# Mutating the CDR3 of a nanobody against bacterial calpastatin

Target, a bacterial calpastatin (possibly a single domain): MPSVRLPGVTDPYHLARFVAAQDGVYPGALAELRRGRKTSHWMWFVFPQLRGLGRSPTAQHYGIASLAEARAYLAHAVLGPRLHEASATVLAAPGSAEAILGPVDALKLRSSMTLFAAAADDPAPFGAVLRRFFDGAPDAATEVLLRG

Starting nanobody: QVQLQESGGGLVQAGGSLRLSCAASGRTSLIKTMGWFRQAPGKEREFVAAISWSGGSTKYVDSVKGRFTISRDNSKNTVYLEMNSLKPEDTAVYYCGAQLFDPGSVDKARIYLYWGQGTQVTVSS

The predicted pose of the binder on its target:
């Protein structure tokens, strides 16, 4: 029960912010991806990217601060499976990343998949998205920020 | 994370039968779907059949319905393709693929992240 407060249960990265943002929203986001066209606002918290790539309060709030946070995100009982599912779903969708998501959100997808490929024990799900939509090229800005 | 090994290919006369096997090893508890694809020379990889790991639901390309049967034995981590009434146009390298996450479809090669090396099926006239 990942959302239940128990003695000894911690959320040191405050991943609860993503669970809250996705509540009641995630099923619709997945349906939009299956249809091959994003029509509502969920990119920041369904495909999170490294903090420092955007300047808005929303970008900072949903920014992942480190590889350690990204690893915790992947290990999270709700968020990890959802990220894998959303990644597989966008991989299956017809058309380009720009046609599915729009040009700005396509760049966020690239950044997100670069981050989680770097964090994951098995990068294959995220690498496949990079290969399909971006010729396998990672987001250079994300890589620079991960180096320090 | 998952390794796949196909077997059972070979040369057979038209109207004959073959049974392909695909054995999975590694982190097989993560498998959601297994699929068979085929690729003839000069053609793109074509979907043949898929089976879900937990529910056993199946999907087939129209050209093989009634002739091919996909099945699984989860205790052996193996999927089978029984091919009956084979035709020369079934000649191809047959590949087994595994999908570890559910993307909402089963019939696109790009959603299978793990593949075997392929087994040749040749149907002579």
């Amino acid at each position: 029960m990942p959302s239940v407060r128990l003695p000894g249960v911690t959320d040191p990265y405050h991943l609860a912010r993503f669970v809250a943002a996705q509540d009641g929203v995630y099923p619709g986001a997945l349906a939009e991806l299956r249809r091959g066209r994003k029509t509502s606002h969920w990119m920041w918290f369904v495909f999170p990217q490294l903090r420092g790539l955007g300047r808005s309060p929303t970008a900072q709030h949903y920014g992942i601060a480190s590889l350690a946070e990204a690893r915790a995100y992947l290990a999270h009982a709700v968020l990890g499976p959802r990220l894998h599912e959303a990644s597989a779903t966008v991989l299956a969708a017809p058309g380009s990343a720009e046609a599915i998501l729009g040009p700005v959100d396509a760049l966020k997808l690239r950044s997100s998949m670069t981050l989680f490929a770097a964090a994951a024990d098995d990068p294959a799900p995220f690498g496949a998205v990079l290969r399909r939509f971006f010729d396998g090229a990672p987001d250079a800005a994300t890589e620079v920020l991960l180096r320090g | 994370q998952v390794q796949l090994q196909e077997s059972g290919g070979g040369l057979v006369q038209a109207g004959g039968s073959l049974r392909l096997s695909c054995a999975a090893s590694g982190r097989t508890s993560l498998i959601k779907t297994m699929g068979w694809f085929r690729q003839a020379p000069g053609k793109e990889r074509e979907f043949v059949a898929a089976i879900s790991w937990s529910g056993g639901s199946t999907k087939y390309v129209d050209s093989v319905k009634g002739r091919f049967t996909i099945s699984r034995d989860n205790s052996k981590n193996t999927v089978y393709l029984e091919m009956n009434s084979l035709k020369p146009e079934d000649t191809a390298v047959y590949y087994c693929g595994a999908q570890l996450f559910d993307p909402g479809s089963v019939d696109k090669a790009r959603i299978y992240l793990y593949w075997g090396q392929g087994t040749q099926v040749t149907v002579s006239s």

The site was a mostly helical patch of the target, including His84, Glu85, Ala88, Leu91, Ala92, Ala124, Pro125 and Arg132, with Ala93 and Asp122 in adjoining loops. The nanobody met it through CDR3, plus framework residue Gln1. Numbering is sequential along each chain, with no antibody scheme.

All structures and binding outcomes here came from computer prediction, not experiment. In each round, a script mutated the best nanobody so far, called the template, and the variant was compared with it.

## Round 1: Leu113Tyr

With Leu113Tyr in place, predicted binding was weaker than for the starting template. The binder's Leu113 had rested against the target's Ala124 and Pro125, a small nonpolar surface, whereas the variant could not be placed reliably. A larger, stiffer ring may have fitted that surface poorly, so leucine stayed.

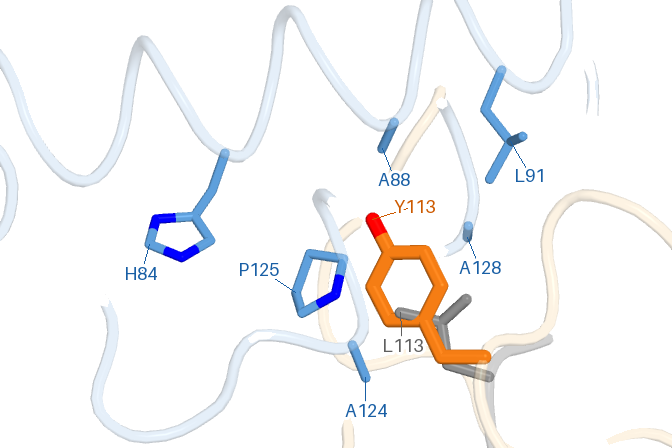
Leu113Tyr near the target's Ala124 and Pro125, with the old side chain gray, the new one orange and target residues blue. Dashes in these pictures mark polar contacts in a single prediction; some don't hold up in repeat predictions, and the text doesn't count them.

## Round 2: Asp102Trp/Tyr114Arg

Introduced together, Asp102Trp/Tyr114Arg were a setback for predicted binding. Asp102 had only grazed the target's Glu85, Ala88 and Thr89, while Tyr114 hydrogen-bonded to the target's Asp122. Arginine could in principle pair with that aspartate, but no dependable complex emerged. Either mutation could have been responsible, and neither was kept.

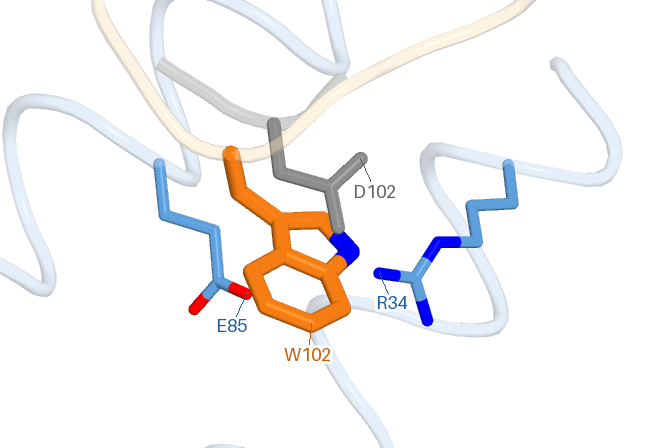
Asp102Trp near the target's Arg34 and Glu85, with the variant overlaid on the template's pose.

## Round 3: Phe101Tyr

The effect of Phe101Tyr on predicted binding was strongly positive, and this variant became the template. Both rings lay against the target's His84 and Pro125, so the contacts alone did not explain the gain. Tyrosine keeps the flat aromatic face and adds a hydroxyl, which may have suited the partly polar surroundings of the histidine, although no new hydrogen bond was identified.

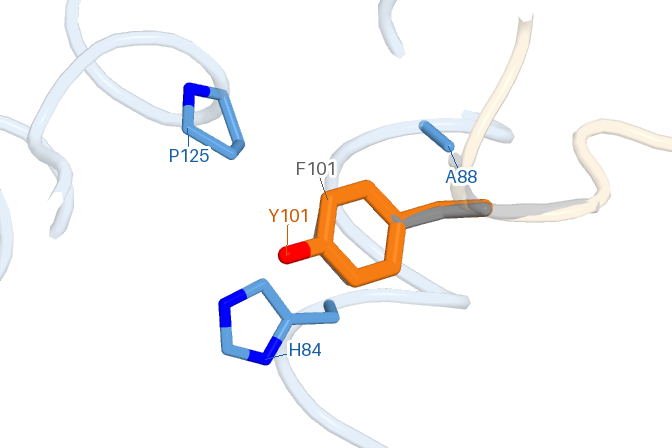
Phe101Tyr beside the target's His84, Ala88 and Pro125.

## Round 4: Ser105Asp

Given Ser105Asp, the nanobody was predicted to form its complex far less readily. Ser105 had merely brushed the target's Ala92, yet the variant had no trustworthy placement. So light a contact explains little, though a new charge could have been costly near a nonpolar surface or disturbed the loop. The template kept serine.

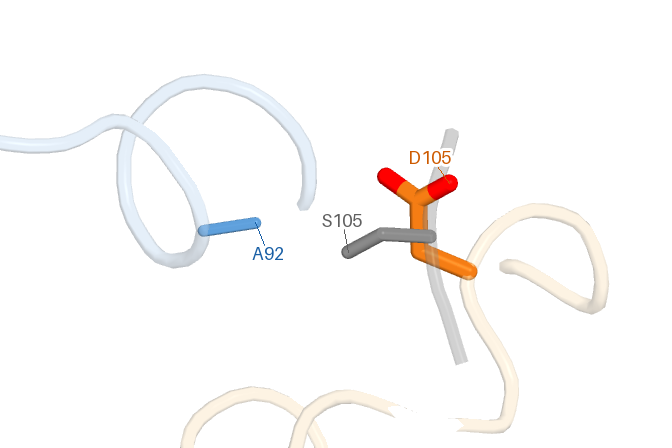
Ser105Asp near the target's Ala92.

## Round 5: Tyr101Phe/Leu113Ile

With Tyr101Phe/Leu113Ile in place, modelled binding was much weaker than for the template. The original residues had covered the target's His84, Ala124 and Pro125, but the variant's position was uncertain. Undoing round 3 could have accounted for the loss by itself, so this discarded pair said little about isoleucine.

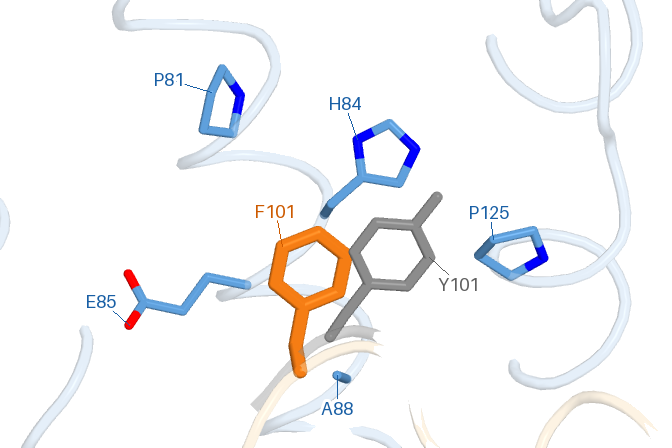
Tyr101Phe with the target's His84, Glu85, Ala88 and Pro125.

## Round 6: Tyr101Ser

Introduced into the template, Tyr101Ser was a major setback for predicted binding and was dropped. Serine retained a hydroxyl but lacked the ring that had leaned on the target's His84 and Pro125, and no clear binding mode remained. Together with round 3, this suggested that the position needed both the ring and its polar tip.

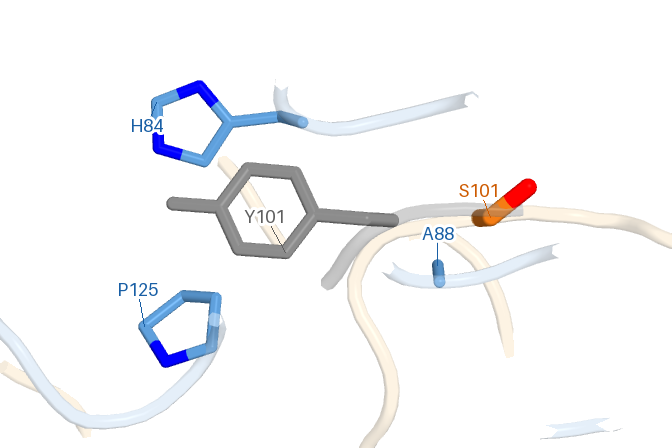
Tyr101Ser overlaid on the template's pose, near the target's His84, Ala88 and Pro125.

## Round 7: Tyr101Phe/Leu113Met

The effect of Tyr101Phe/Leu113Met on computed binding was sharply negative, leaving the template unchanged. Flexible, nonpolar methionine might have replaced leucine against the target's Ala124 and Pro125, but the model found no convincing arrangement. As in round 5, losing the Tyr101 hydroxyl obscured whatever position 113 contributed.

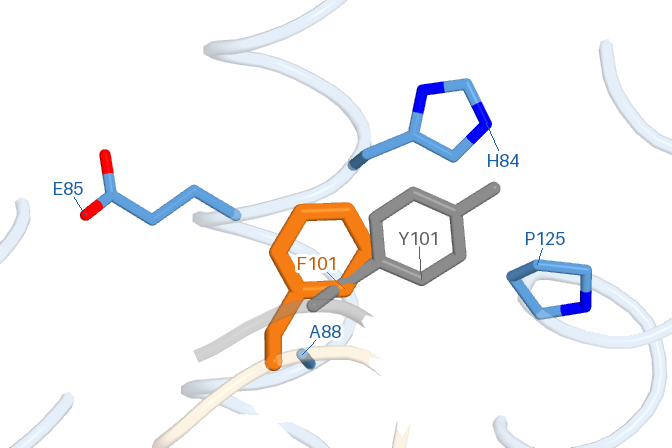
Tyr101Phe beside the target's His84, Ala88 and Pro125.

## Round 8: Ser105Gly/Arg110Leu

With Ser105Gly/Arg110Leu, the complex was expected to form much less readily, and the pair was rejected. Arg110 had hydrogen-bonded to the backbone of the target's Leu91, Ala92 and Ala93, and lain against the target's Arg132 despite their shared charge. Leucine's side chain cannot make such bonds, a plausible reason why the variant had no reliable fit. Glycine, replacing a serine that skimmed the target's Ala92, may also have loosened the loop.

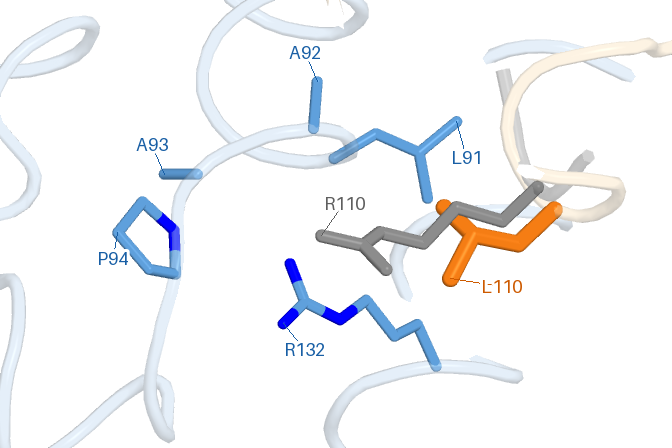
Arg110Leu near the target's Leu91, Ala92, Ala93 and Arg132.

## Round 9: Arg110Lys

With Arg110Lys in place, predicted binding was far weaker than for the template, so arginine stayed. Lysine preserved the charge, but the variant could not be positioned with confidence. Arginine's broad guanidinium group can reach several backbone carbonyls at once, as it apparently did at the end of the target's helix, and can stack against another arginine. Lysine's amine would have been a poor substitute in either role.

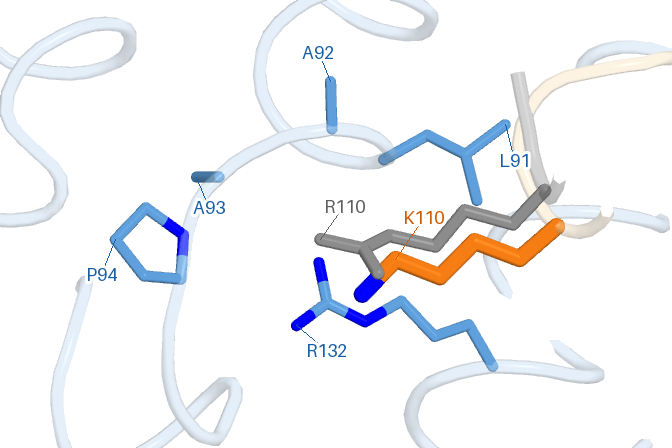
Arg110Lys near the target's Leu91, Ala92, Ala93 and Arg132.

## Round 10: Pro103Gln

Introduced on its own, Pro103Gln was a large setback for modelled binding and was not retained. In this template, Pro103 sat against the target's Ala88 and Ala92, a turn apart on the helix. The glutamine variant had no well-defined pose, perhaps because its longer side chain did not fit so close to the helix.

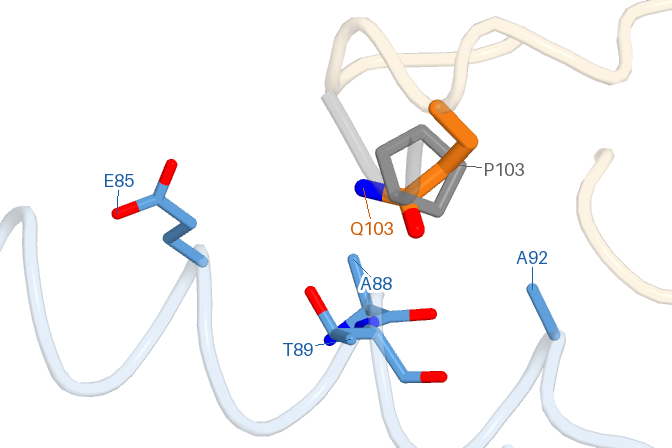
Pro103Gln facing the target's Ala88, Thr89 and Ala92.

## Round 11: Leu113Ala

The effect of Leu113Ala on predicted binding was strongly negative, and leucine was kept. The nanobody adopted a different pose, in which Ala113 had left the target's Ala124 and Pro125 and only grazed its Leu67, Ala68 and Arg71. With tyrosine also disfavored in round 1, the original spot seemed to call for a medium-sized nonpolar side chain.

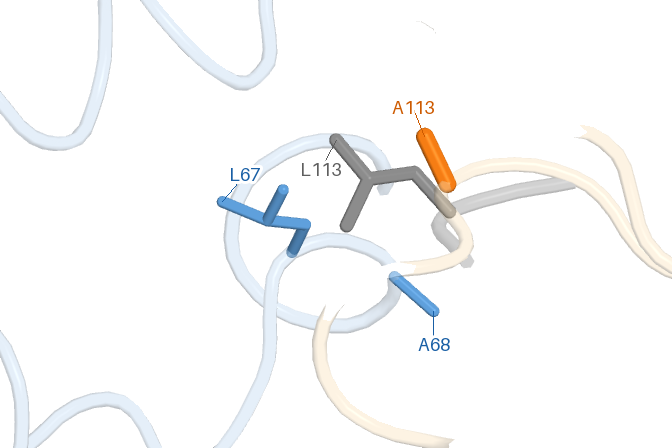
Leu113Ala near the target's Leu67 and Ala68, with the old binder overlaid on the new pose.

## Round 12: Asp102Ser/Lys108Arg

Carrying Asp102Ser/Lys108Arg, the nanobody was predicted to form its complex far less readily, so both were discarded. Asp102 had been on the fringe of the target's Glu85, Ala88 and Thr89, and Lys108 on that of its Ala92. These faint contacts did not explain why the variant lacked a credible pose, and the two mutations could not be separated.

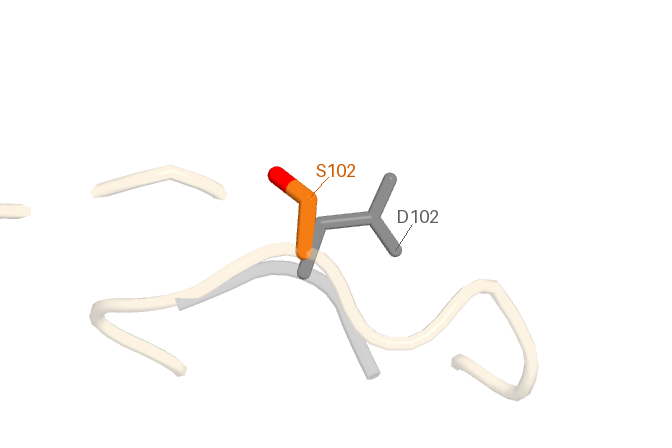
Asp102Ser, with no target residue close enough to be drawn.

## Round 13: Asp102His

With Asp102His in place, computed binding was much weaker than for the template. Removing a negative charge near the target's Glu85 might have seemed helpful, but the resulting complex was too uncertain to interpret. Since every variant replacing Asp102 had lost ground, the aspartate may have helped shape CDR3, and it remained.

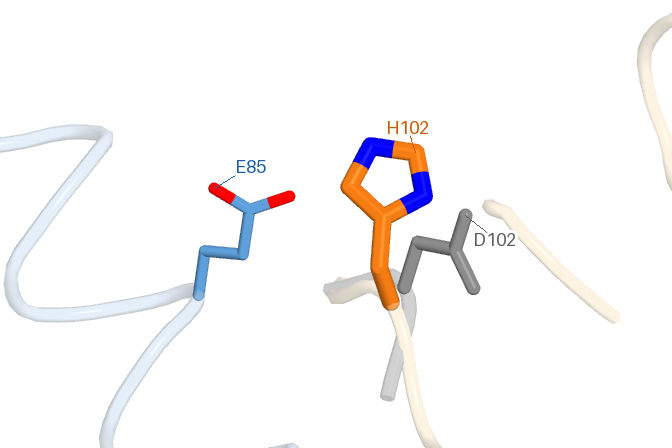
Asp102His near the target's Glu85.

## Round 14: Tyr101Phe/Arg110Lys

Introduced as a pair, Tyr101Phe/Arg110Lys were a severe setback for predicted binding and were dropped. They removed the hydroxyl from the ring beside the target's His84 and the guanidinium that had bonded to its backbone, and the model could not settle on a placement. This agreed with rounds 3 and 9, which had tested each position separately.

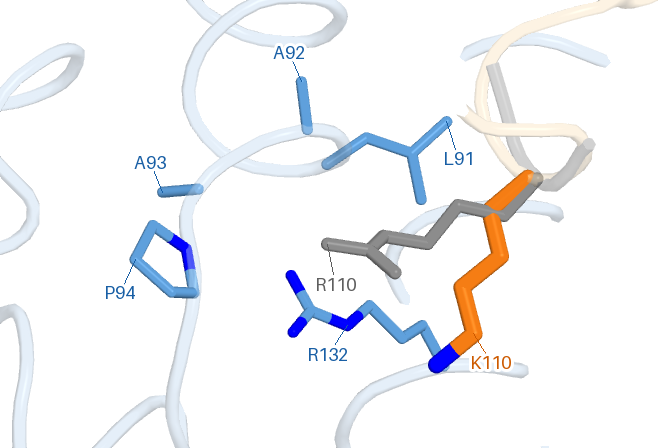
Arg110Lys overlaid on the template's pose, near the target's Leu91, Ala92, Ala93 and Arg132.

## Round 15: Tyr101Leu/Tyr114Leu

The effect of Tyr101Leu/Tyr114Leu on modelled binding was heavily negative, and both tyrosines stayed. Leucine offered neither an aromatic face for the target's His84 and Pro125 nor a hydrogen bond for its Asp122. Either loss might explain the absence of a reliable complex.

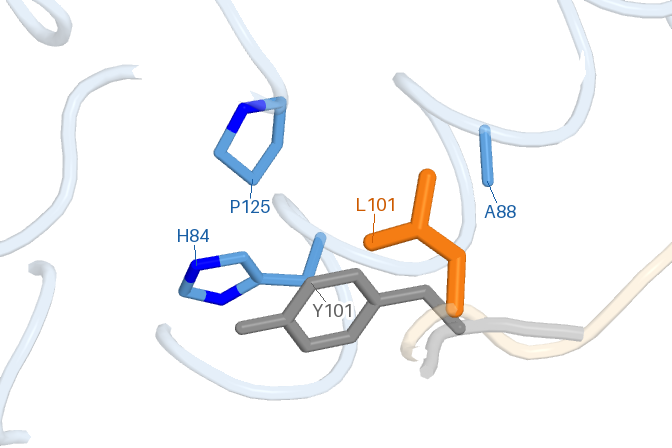
Tyr101Leu overlaid on the template's pose, near the target's His84, Ala88 and Pro125.

## Round 16: Pro103Met

With Pro103Met, the complex was expected to form far less readily, and the template stood. Methionine was nonpolar enough for the target's Ala88 and Ala92, where proline had rested, yet gave no dependable pose. Its resemblance to the glutamine result suggested that length mattered more than polarity here.

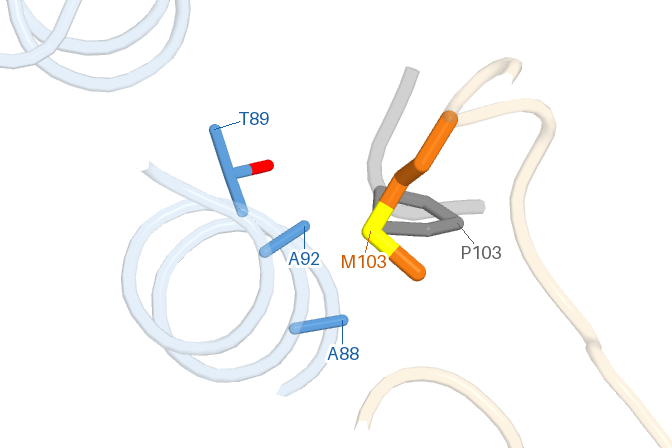
Pro103Met facing the target's Ala88, Thr89 and Ala92.

## Round 17: Leu113Ala/Tyr114Phe

With Leu113Ala/Tyr114Phe in place, predicted binding was much weaker than for the template, and neither was adopted. The pair trimmed the side chain covering the target's Ala124 and Pro125 and removed the hydroxyl available to its Asp122, leaving the pose unresolved. Leu113Ala had already been costly alone, so the phenylalanine's share was unknown.

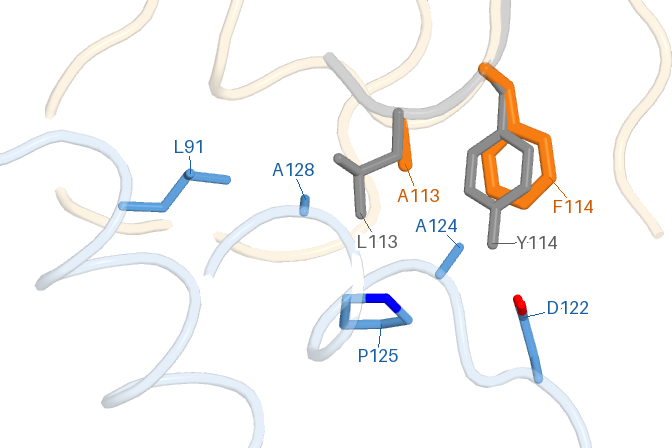
Leu113Ala/Tyr114Phe overlaid on the template's pose, near the target's Asp122, Ala124 and Pro125.

## Round 18: Pro103Ser/Ser105Thr

Introduced together, Pro103Ser/Ser105Thr were an improvement for predicted binding and gave a new template. Ser103 kept proline's contact with the target's Ala88 but not with its Ala92, which Thr105 brushed just as serine had. The binder's Asp102 also now sat close to the like-charged Glu85 of the target. These contacts did not explain the gain, and neither mutation was tested alone. Possibly a small residue at 103 let the loop settle differently without crowding the helix.

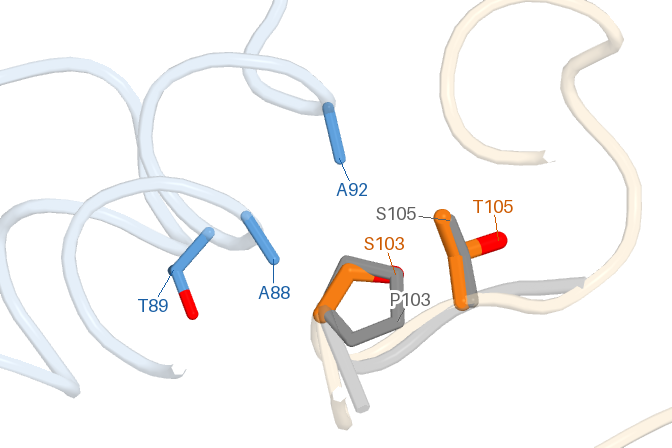
Pro103Ser/Ser105Thr beside the target's Ala88, Thr89 and Ala92.

## The final design and what the target wants

The best design overall carried Phe101Tyr/Pro103Ser/Ser105Thr. Its predicted binding was far better than the starting nanobody's, although confidence in the interface was only moderate.

Final nanobody: QVQLQESGGGLVQAGGSLRLSCAASGRTSLIKTMGWFRQAPGKEREFVAAISWSGGSTKYVDSVKGRFTISRDNSKNTVYLEMNSLKPEDTAVYYCGAQLYDSGTVDKARIYLYWGQGTQVTVSS

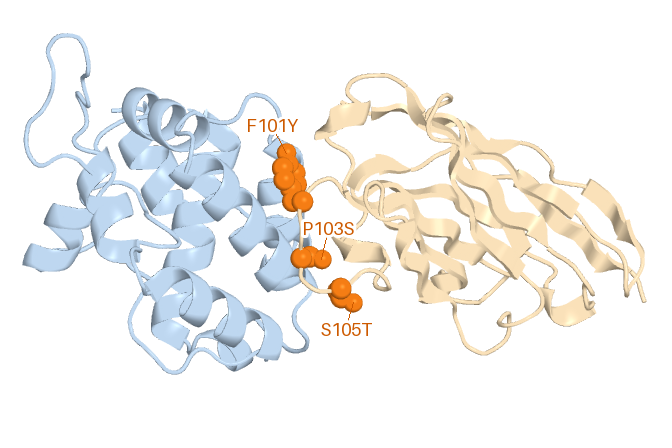
The whole final complex, with the target pale blue, the binder pale orange and the side chains that differ from the start shown as orange spheres.

The predictions favored a CDR3 with tyrosine at 101 against the target's His84 and Pro125, arginine at 110 bonding to the backbone of its Leu91, Ala92 and Ala93, and leucine at 113 over its Ala124 and Pro125. The binder's Tyr114 held a hydrogen bond to the target's Asp122, but was only ever mutated alongside other residues. The binder's Ile111 and Gln1 touched the target's Ala92 and Asp122, respectively, and went untested.

Along the target's helix, the predictions favored compact side chains, with serine at binder position 103 and threonine at 105 as the best pairing tried. They argued against long residues at 103, aspartate at 105, tyrosine or alanine at 113, and even the conservative swaps Tyr101Phe and Arg110Lys. They also favored keeping the binder's Asp102 and Arg110 despite like charges nearby on the target, so an apparent repulsion was not reason enough to replace a residue.